User: Here is the target, a PAS domain-containing protein from Gammaproteobacteria: MRLEVFCEDRLGLTRELLDLLVLRGIDLRGIDIDPIGRIYLNFAELEFARFSSLMAEIRRIAGVTDVRTVPWMPSEREHLALSALLVAMPEPVLSLDTKGRVELANPASCLLFGQSQAKLRNHPVAQLIADFNVQRWLESSPQETHAE

And here is the starting minibinder: DESERERLLRKLLEIQAKIAAARAKAKAGSDSDEIEELFEEMAEVLYRLGIKPIYLNSPGGVLYIYVNLN

Predicted complex (target, then binder):
Amino acid sequence: MRLEVFCEDRLGLTRELLDLLVLRGIDLRGIDIDPIGRIYLNFAELEFARFSSLMAEIRRIAGVTDVRTVPWMPSEREHLALSALLVAMPEPVLSLDTKGRVELANPASCLLFGQSQAKLRNHPVAQLIADFNVQRWLESSPQETHAE
Amino acid sequence: DESERERLLRKLLEIQAKIAAARAKAKAGSDSDEIEELFEEMAEVLYRLGIKPIYLNSPGGVLYIYVNLN
Repeated sequence: MRLEVFCEDRLGLTRELLDLLVLRGIDLRGIDIDPIGRIYLNFAELEFARFSSLMAEIRRIAGVTDVRTVPWMPSEREHLALSALLVAMPEPVLSLDTKGRVELANPASCLLFGQSQAKLRNHPVAQLIADFNVQRWLESSPQETHAE
Repeated sequence: DESERERLLRKLLEIQAKIAAARAKAKAGSDSDEIEELFEEMAEVLYRLGIKPIYLNSPGGVLYIYVNLN
């Protein structure tokens, strides 16, 4: 789950916020601070009662004016937007992680492989494309894009 | 480096719009060299955004693979 914290530019506010998370045993997965001074937190899903209590505690920190849930961290929003733009292409497109597993498959690629996006997701691409080695391409130069 | 990333994302959208226009022209009889150049330009932008593009040529066409390096 992800929070957006609206706050004044006050020295030590970020430290107090992090200390609260540690005190409550919250597994913090990411933090972003934008130039306007908003703080973004990504952490493991909490039970509703624990989440509601945490939200109330954050609002009590001096300098915090509001706290809201958000669907994306700033870094995640840009990545998801980029992925969405790429898959709008009419050609078959696959998006992979660095381990060679499919993260995203557009409709044209689903037709090409005869499988739904749900079945393709997390599927090793090597099972779809013979002799494809993602590691070889990760080590290649930026200009090398074409294969047979 | 928010400003540079934002510029690259705008450039990416621009290139995609040019590809769409070039496809419309290809239906009217223009060649595919413009489209190939646009995909090369897009590949450079994508690489700066942390995405490695891989274009697999086959008898049935091109499969586009994008590896997220981030």

Where do they meet?

Advisor: The binder's first helix lies against the target's helix around Glu78, Leu82 and Leu85. Its first strand pairs with the target's tail at Thr145 and Ala147, and its second with the target's Pro92, Leu94 and Leu96. Residues numbered above 70 are the target's; the rest are the binder's unless I say otherwise. All structures and binding effects here are computed, not measured.

User: What does E44A+L46F+V67A do?

Advisor: Predicted affinity decreases sharply, and no reliable pose emerges. Glu44 has no steady contact, but Leu46 rests on Leu86, and Val67 on Leu96, Val134 and Leu138. Phenylalanine may crowd the first spot, or alanine underfill the second.

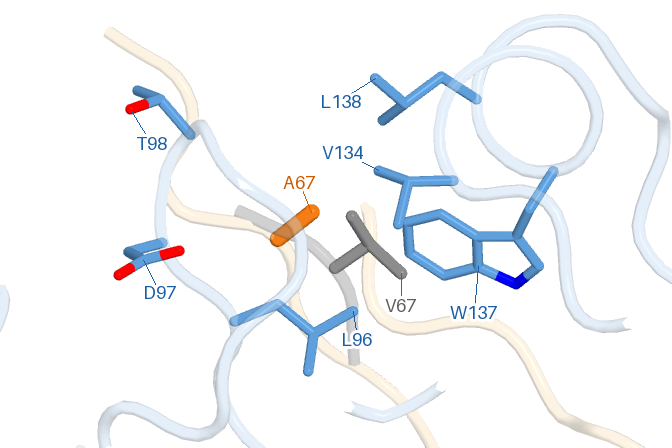
V67A near target Leu96, Val134 and Leu138, with the old side chain gray, the new one orange and target residues blue. These views use one predicted model apiece and draw its polar contacts as dashes; the description keeps to bonds found in a majority of the models.

User: And R5S+L56K+N68L?

Advisor: It is far inferior by the score, with no trustworthy pose. The swaps remove Arg5's salt bridge to Glu78, put a charge where Leu56 meets the nonpolar Ile129 and Phe132, and forfeit Asn68's hydrogen bond to His79. Any could matter.

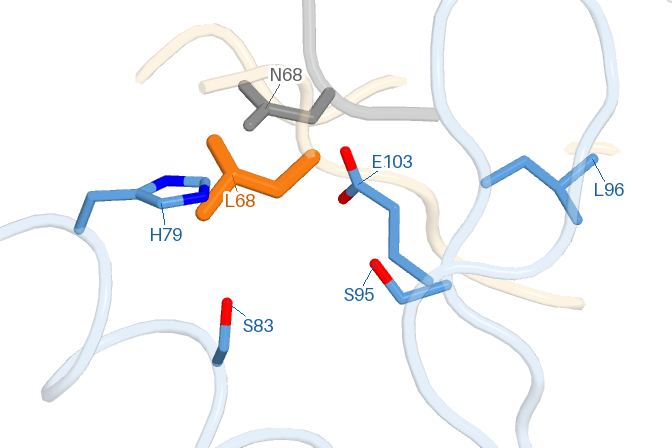
N68L laid onto the earlier pose, near target His79, Leu96 and Glu103.

User: What about E2W+V62S+Y66F?

Advisor: The predicted effect is positive, making this the best design so far. Glu2 sits near the like-charged Glu78, whereas Trp2 packs against Pro74 and Ser75. Phe66 keeps tyrosine's strand pairing and contacts with Leu86 and Val93, and adds Met89. Position 62 remains marginal. Less repulsion and more nonpolar contact plausibly help, though no swap is isolated.

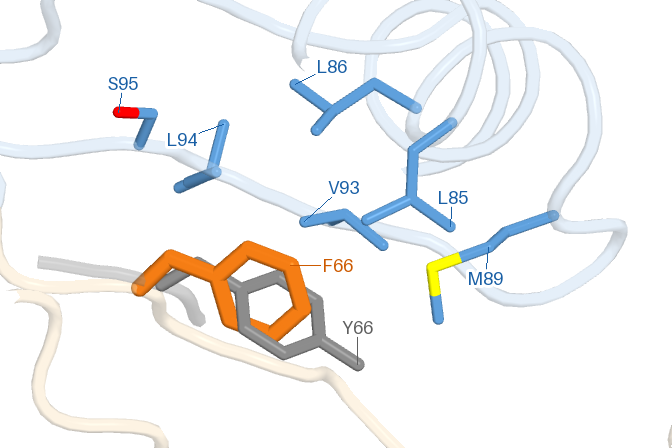
Y66F among target Leu86, Met89 and Val93.

User: How does K52Y+L69N fare?

Advisor: It is predicted to weaken binding greatly, and its placement is uncertain. Lys52 lies on Trp137 and hydrogen-bonds to Ser140 and the backbone of Ser141 and Glu144, a network tyrosine probably cannot reproduce. Leu69 only grazes the target, so I suspect position 52 more.

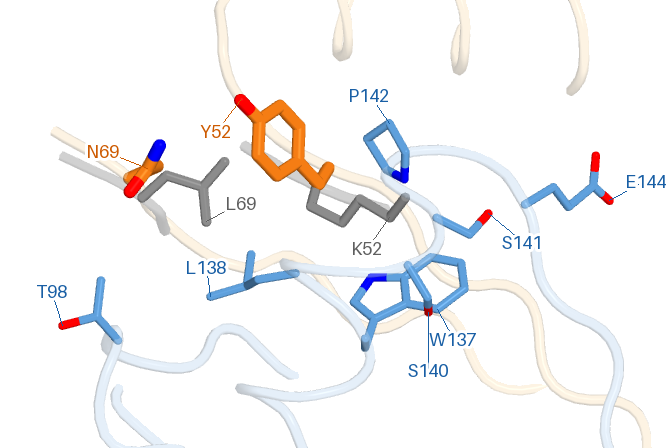
K52Y and L69N with target Trp137, Leu138, Ser140 and Glu144.

User: What happens with L12E+Q16N+I51A+Y64Q?

Advisor: Predicted affinity decreases steeply. Glu12 and Asn16 give up the packing on Leu85, and Ala51 no longer reaches Leu82. Gln64 keeps the strand pairing and hydrogen-bonds to Glu91, but loses the ring's contact with Val93. Uncovering so much nonpolar surface is the likely cost.

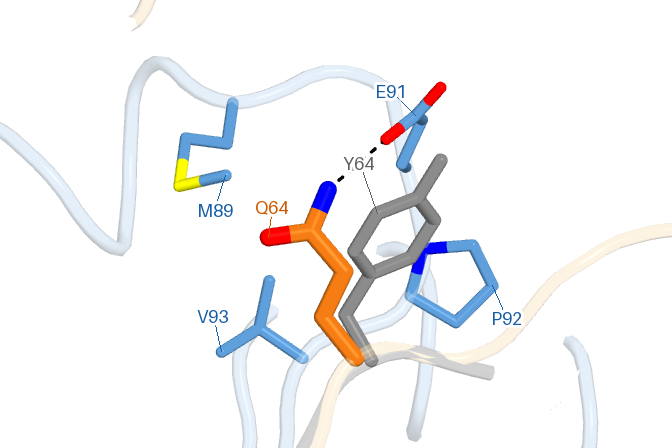
Y64Q beside target Glu91, Pro92 and Val93.

User: And L13V+Y47W+I54F+L69F?

Advisor: This mutant is much inferior by the score. Val13 falls short of Leu85, which leucine reaches. Phe54 keeps Trp137 but trades Phe132 for Thr145, and Leu56 also loses Phe132. Trp47 stays on Pro142, and Phe69 gains Leu138, but the larger rings apparently cannot offset the losses.

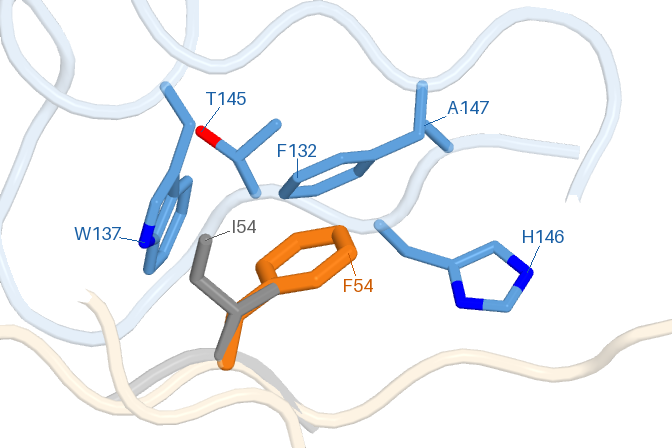
I54F near target Phe132, Trp137 and Thr145.

User: What does A20Q+M42Q give?

Advisor: It is predicted to strengthen binding and becomes the best design so far. Gln20 reaches Pro90, where alanine makes no steady contact, and Tyr64 gains a hydrogen bond to Glu91. Position 42 is peripheral before and after. Added contact with this target loop may explain the gain.

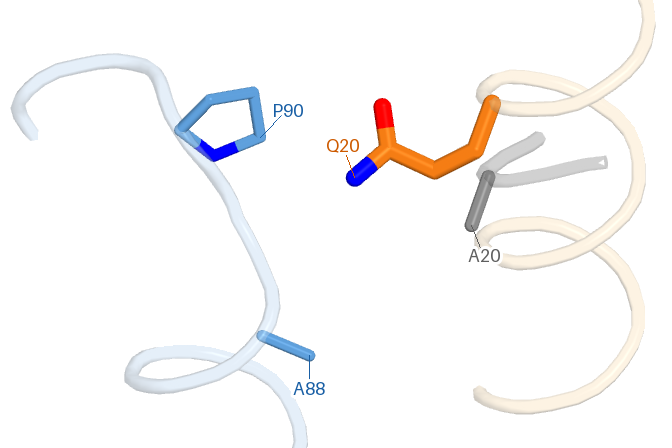
A20Q beside target Ala88 and Pro90.

User: How about R23Y+I54H?

Advisor: The predicted effect is strongly negative. Tyr23 replaces the salt bridge to Glu91 with a hydrogen bond and packing. His54 still touches Phe132 and Trp137, but is more polar than isoleucine, and Asn57 loses its backbone pairing with Ala147. This mutant alone cannot separate the causes.

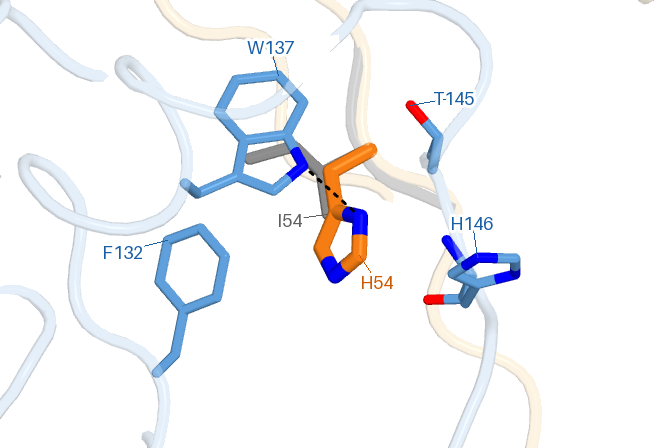
I54H against target Phe132 and Trp137.

User: And W2E+Y47E+Y64H+F66Y?

Advisor: Predicted affinity decreases greatly, and the binder shifts. Glu2 loses tryptophan's contacts with Pro74, Arg77 and Glu78, while Glu47 stays on Pro142. Tyr66 now pairs with Pro92 and Leu94 instead of Leu94 and Leu96, leaving His64 just a hydrogen bond to Glu91. The strand appears to slip out of register.

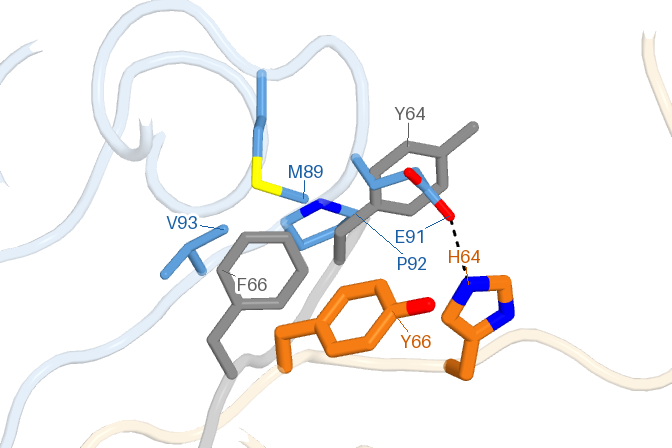
F66Y and Y64H near target Met89, Glu91, Pro92 and Val93, with the old binder laid onto the new pose.

User: What is the result of R5E+Y55K?

Advisor: It is inferior by the score. Glu5 loses the salt bridge and brings a like charge toward Glu78. Lys55 only skims the target's tail, where tyrosine packs on Thr145 and His146 and pairs with the backbone. Both losses could contribute.

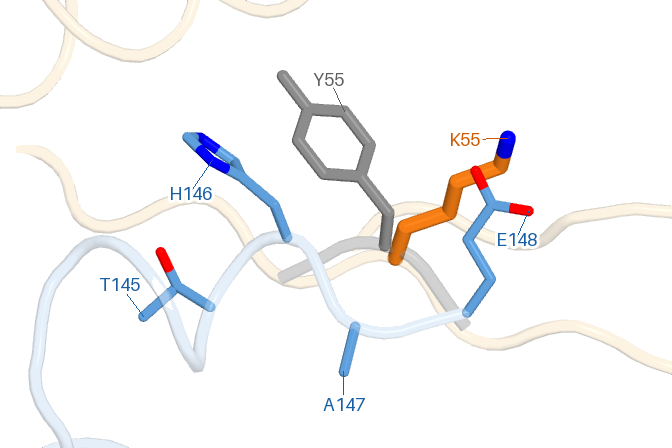
Y55K along target Thr145, His146 and Ala147.

User: And R23Y+F39Y+Y64H?

Advisor: The predicted effect is neutral, so the best design so far stays. Tyr23 hydrogen-bonds to Glu91 in place of the salt bridge, as does Tyr39, where phenylalanine hardly touches it. His64 keeps the strand pairing but loses Met89 and its hydrogen bond to Glu91. Since R23Y is tolerated here, I54H looks the likelier problem in their earlier pairing.

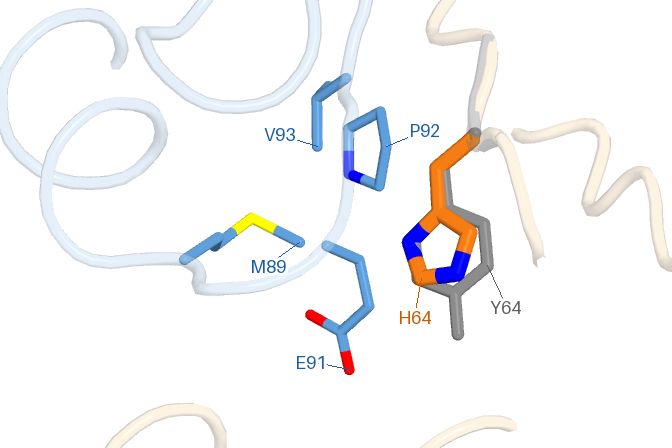
Y64H with target Met89, Glu91 and Val93.

User: What about W2F+E6F+N68P?

Advisor: It is predicted to weaken binding. Phe2 keeps Pro74 but moves from Arg77 and Glu78 toward the target's Asp34 and Tyr40. Phe6 exchanges a salt bridge with Arg77 for packing. Pro68, lacking a backbone NH, loses the pairing with Leu96, and the bond to Glu103 goes too. New packing seems not to repay these polar contacts.

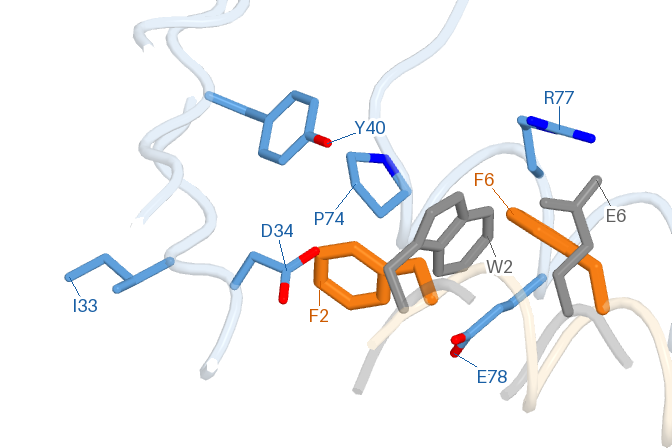
W2F and E6F near target Asp34, Tyr40, Pro74, Arg77 and Glu78.

User: How does Q20S+R23Q compare?

Advisor: Predicted affinity is essentially unchanged, and neither swap is kept. Ser20 lets go of Pro90, and Gln23 hydrogen-bonds to Glu91 instead of forming a salt bridge. Neither original contact looks essential, though new packing by Leu13 on Ala84 and Gln16 on Ala88 may compensate.

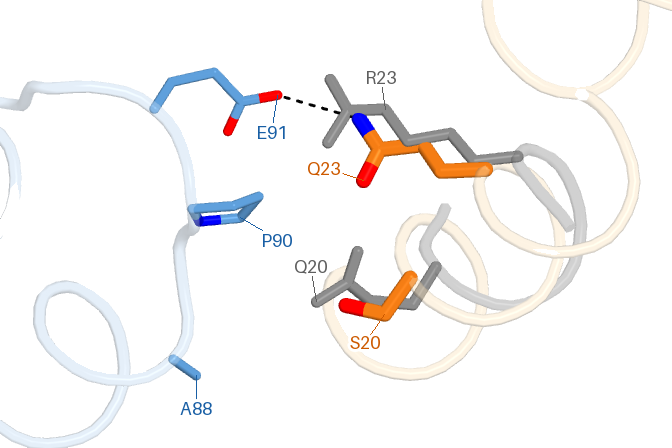
R23Q and Q20S near target Ala88, Pro90 and Glu91.

User: And D1S+Q20N+R23Y+Y64H?

Advisor: This mutant is superior by the score and is now the best design so far. Tyr23 gives up the salt bridge but packs on Pro90 and Glu91 and hydrogen-bonds to the latter, while Asn20 eases off Pro90. His64 makes less contact than tyrosine but holds the strand pairing. Ser1 removes an acid near the target's Asp34, and Trp2 gains a hydrogen bond to the target's Asp32. R23Y and Y64H bring no gain alongside F39Y, so the combination probably matters.

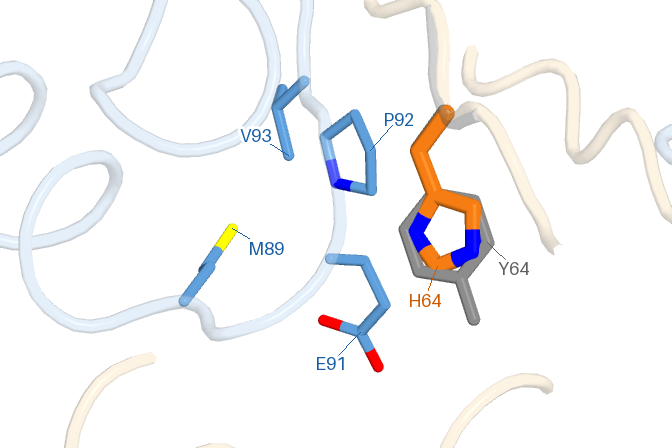
Y64H near target Glu91, Pro92 and Val93.

User: What does S3E+Q16V+I54H do?

Advisor: The predicted effect is heavily negative. Val16 keeps Leu85 and Met89 and adds Ala88, so its contacts don't explain the drop. Glu3 loses serine's faint contact with the target's Asp34 and Ile36. His54 loses Phe132, and Lys52 its bonds to Ser140 and Ser141. Suspicion again falls on replacing Ile54, though it never changes alone.

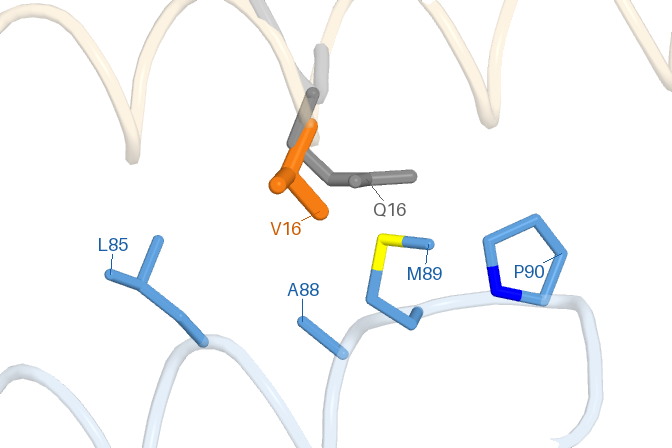
Q16V among target Leu85, Ala88 and Met89.

User: And S1V+L12F+I65D?

Advisor: Predicted affinity decreases drastically, and the pose moves. Val1 makes no steady contact, and Phe12 keeps Leu85 while adding Met89. Asp65 abandons isoleucine's packing on Leu96 and Phe132 for a backbone bond with Ala130. A charge in that nonpolar patch is the likeliest cause.

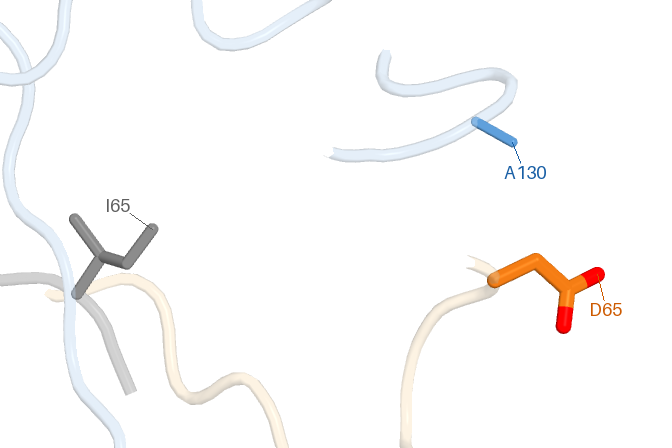
I65D near target Ala130, with the old binder laid onto the new pose.

User: Which design comes out on top?

Advisor: The one carrying D1S+E2W+A20N+R23Y+M42Q+V62S+Y64H+Y66F relative to the start. It is far superior to the start by the score, with a confidently predicted interface.

Its sequence is: SWSERERLLRKLLEIQAKINAAYAKAKAGSDSDEIEELFEEQAEVLYRLGIKPIYLNSPGGSLHIFVNLN

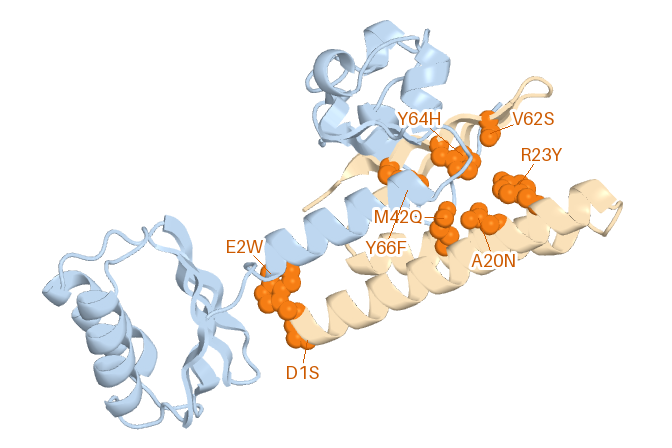
The whole final complex, with the target pale blue, the binder pale orange and side chains that differ from the start as orange spheres.

User: So what does this target want from a binder?

Advisor: The predictions favor two paired strands backed by nonpolar side chains, though the grouped swaps make each preference an inference. Binder positions 55 and 57 pair with the target's tail, and 64, 66 and 68 with Pro92, Leu94 and Leu96. Ile54, Leu56, Ile65 and Val67 cover the patch around Phe132, Trp137 and Leu138. Phe66 meets Leu86 and Val93, Tyr55 lies along the tail, and Lys52 donates hydrogen bonds around Ser140.

Along the target's helix, they favor tryptophan at 2, complementary charges in Arg5 and Glu6, and aliphatic Leu9, Leu12 and Ile51 against Leu82 and Leu85. The edge near Pro90 and Glu91 is more tolerant, accepting arginine, glutamine or tyrosine at 23 and tyrosine or histidine at 64.

They disfavor acids near Glu78, charged or smaller side chains on the nonpolar patches, rings at 52 or 54, and proline where the strands must pair.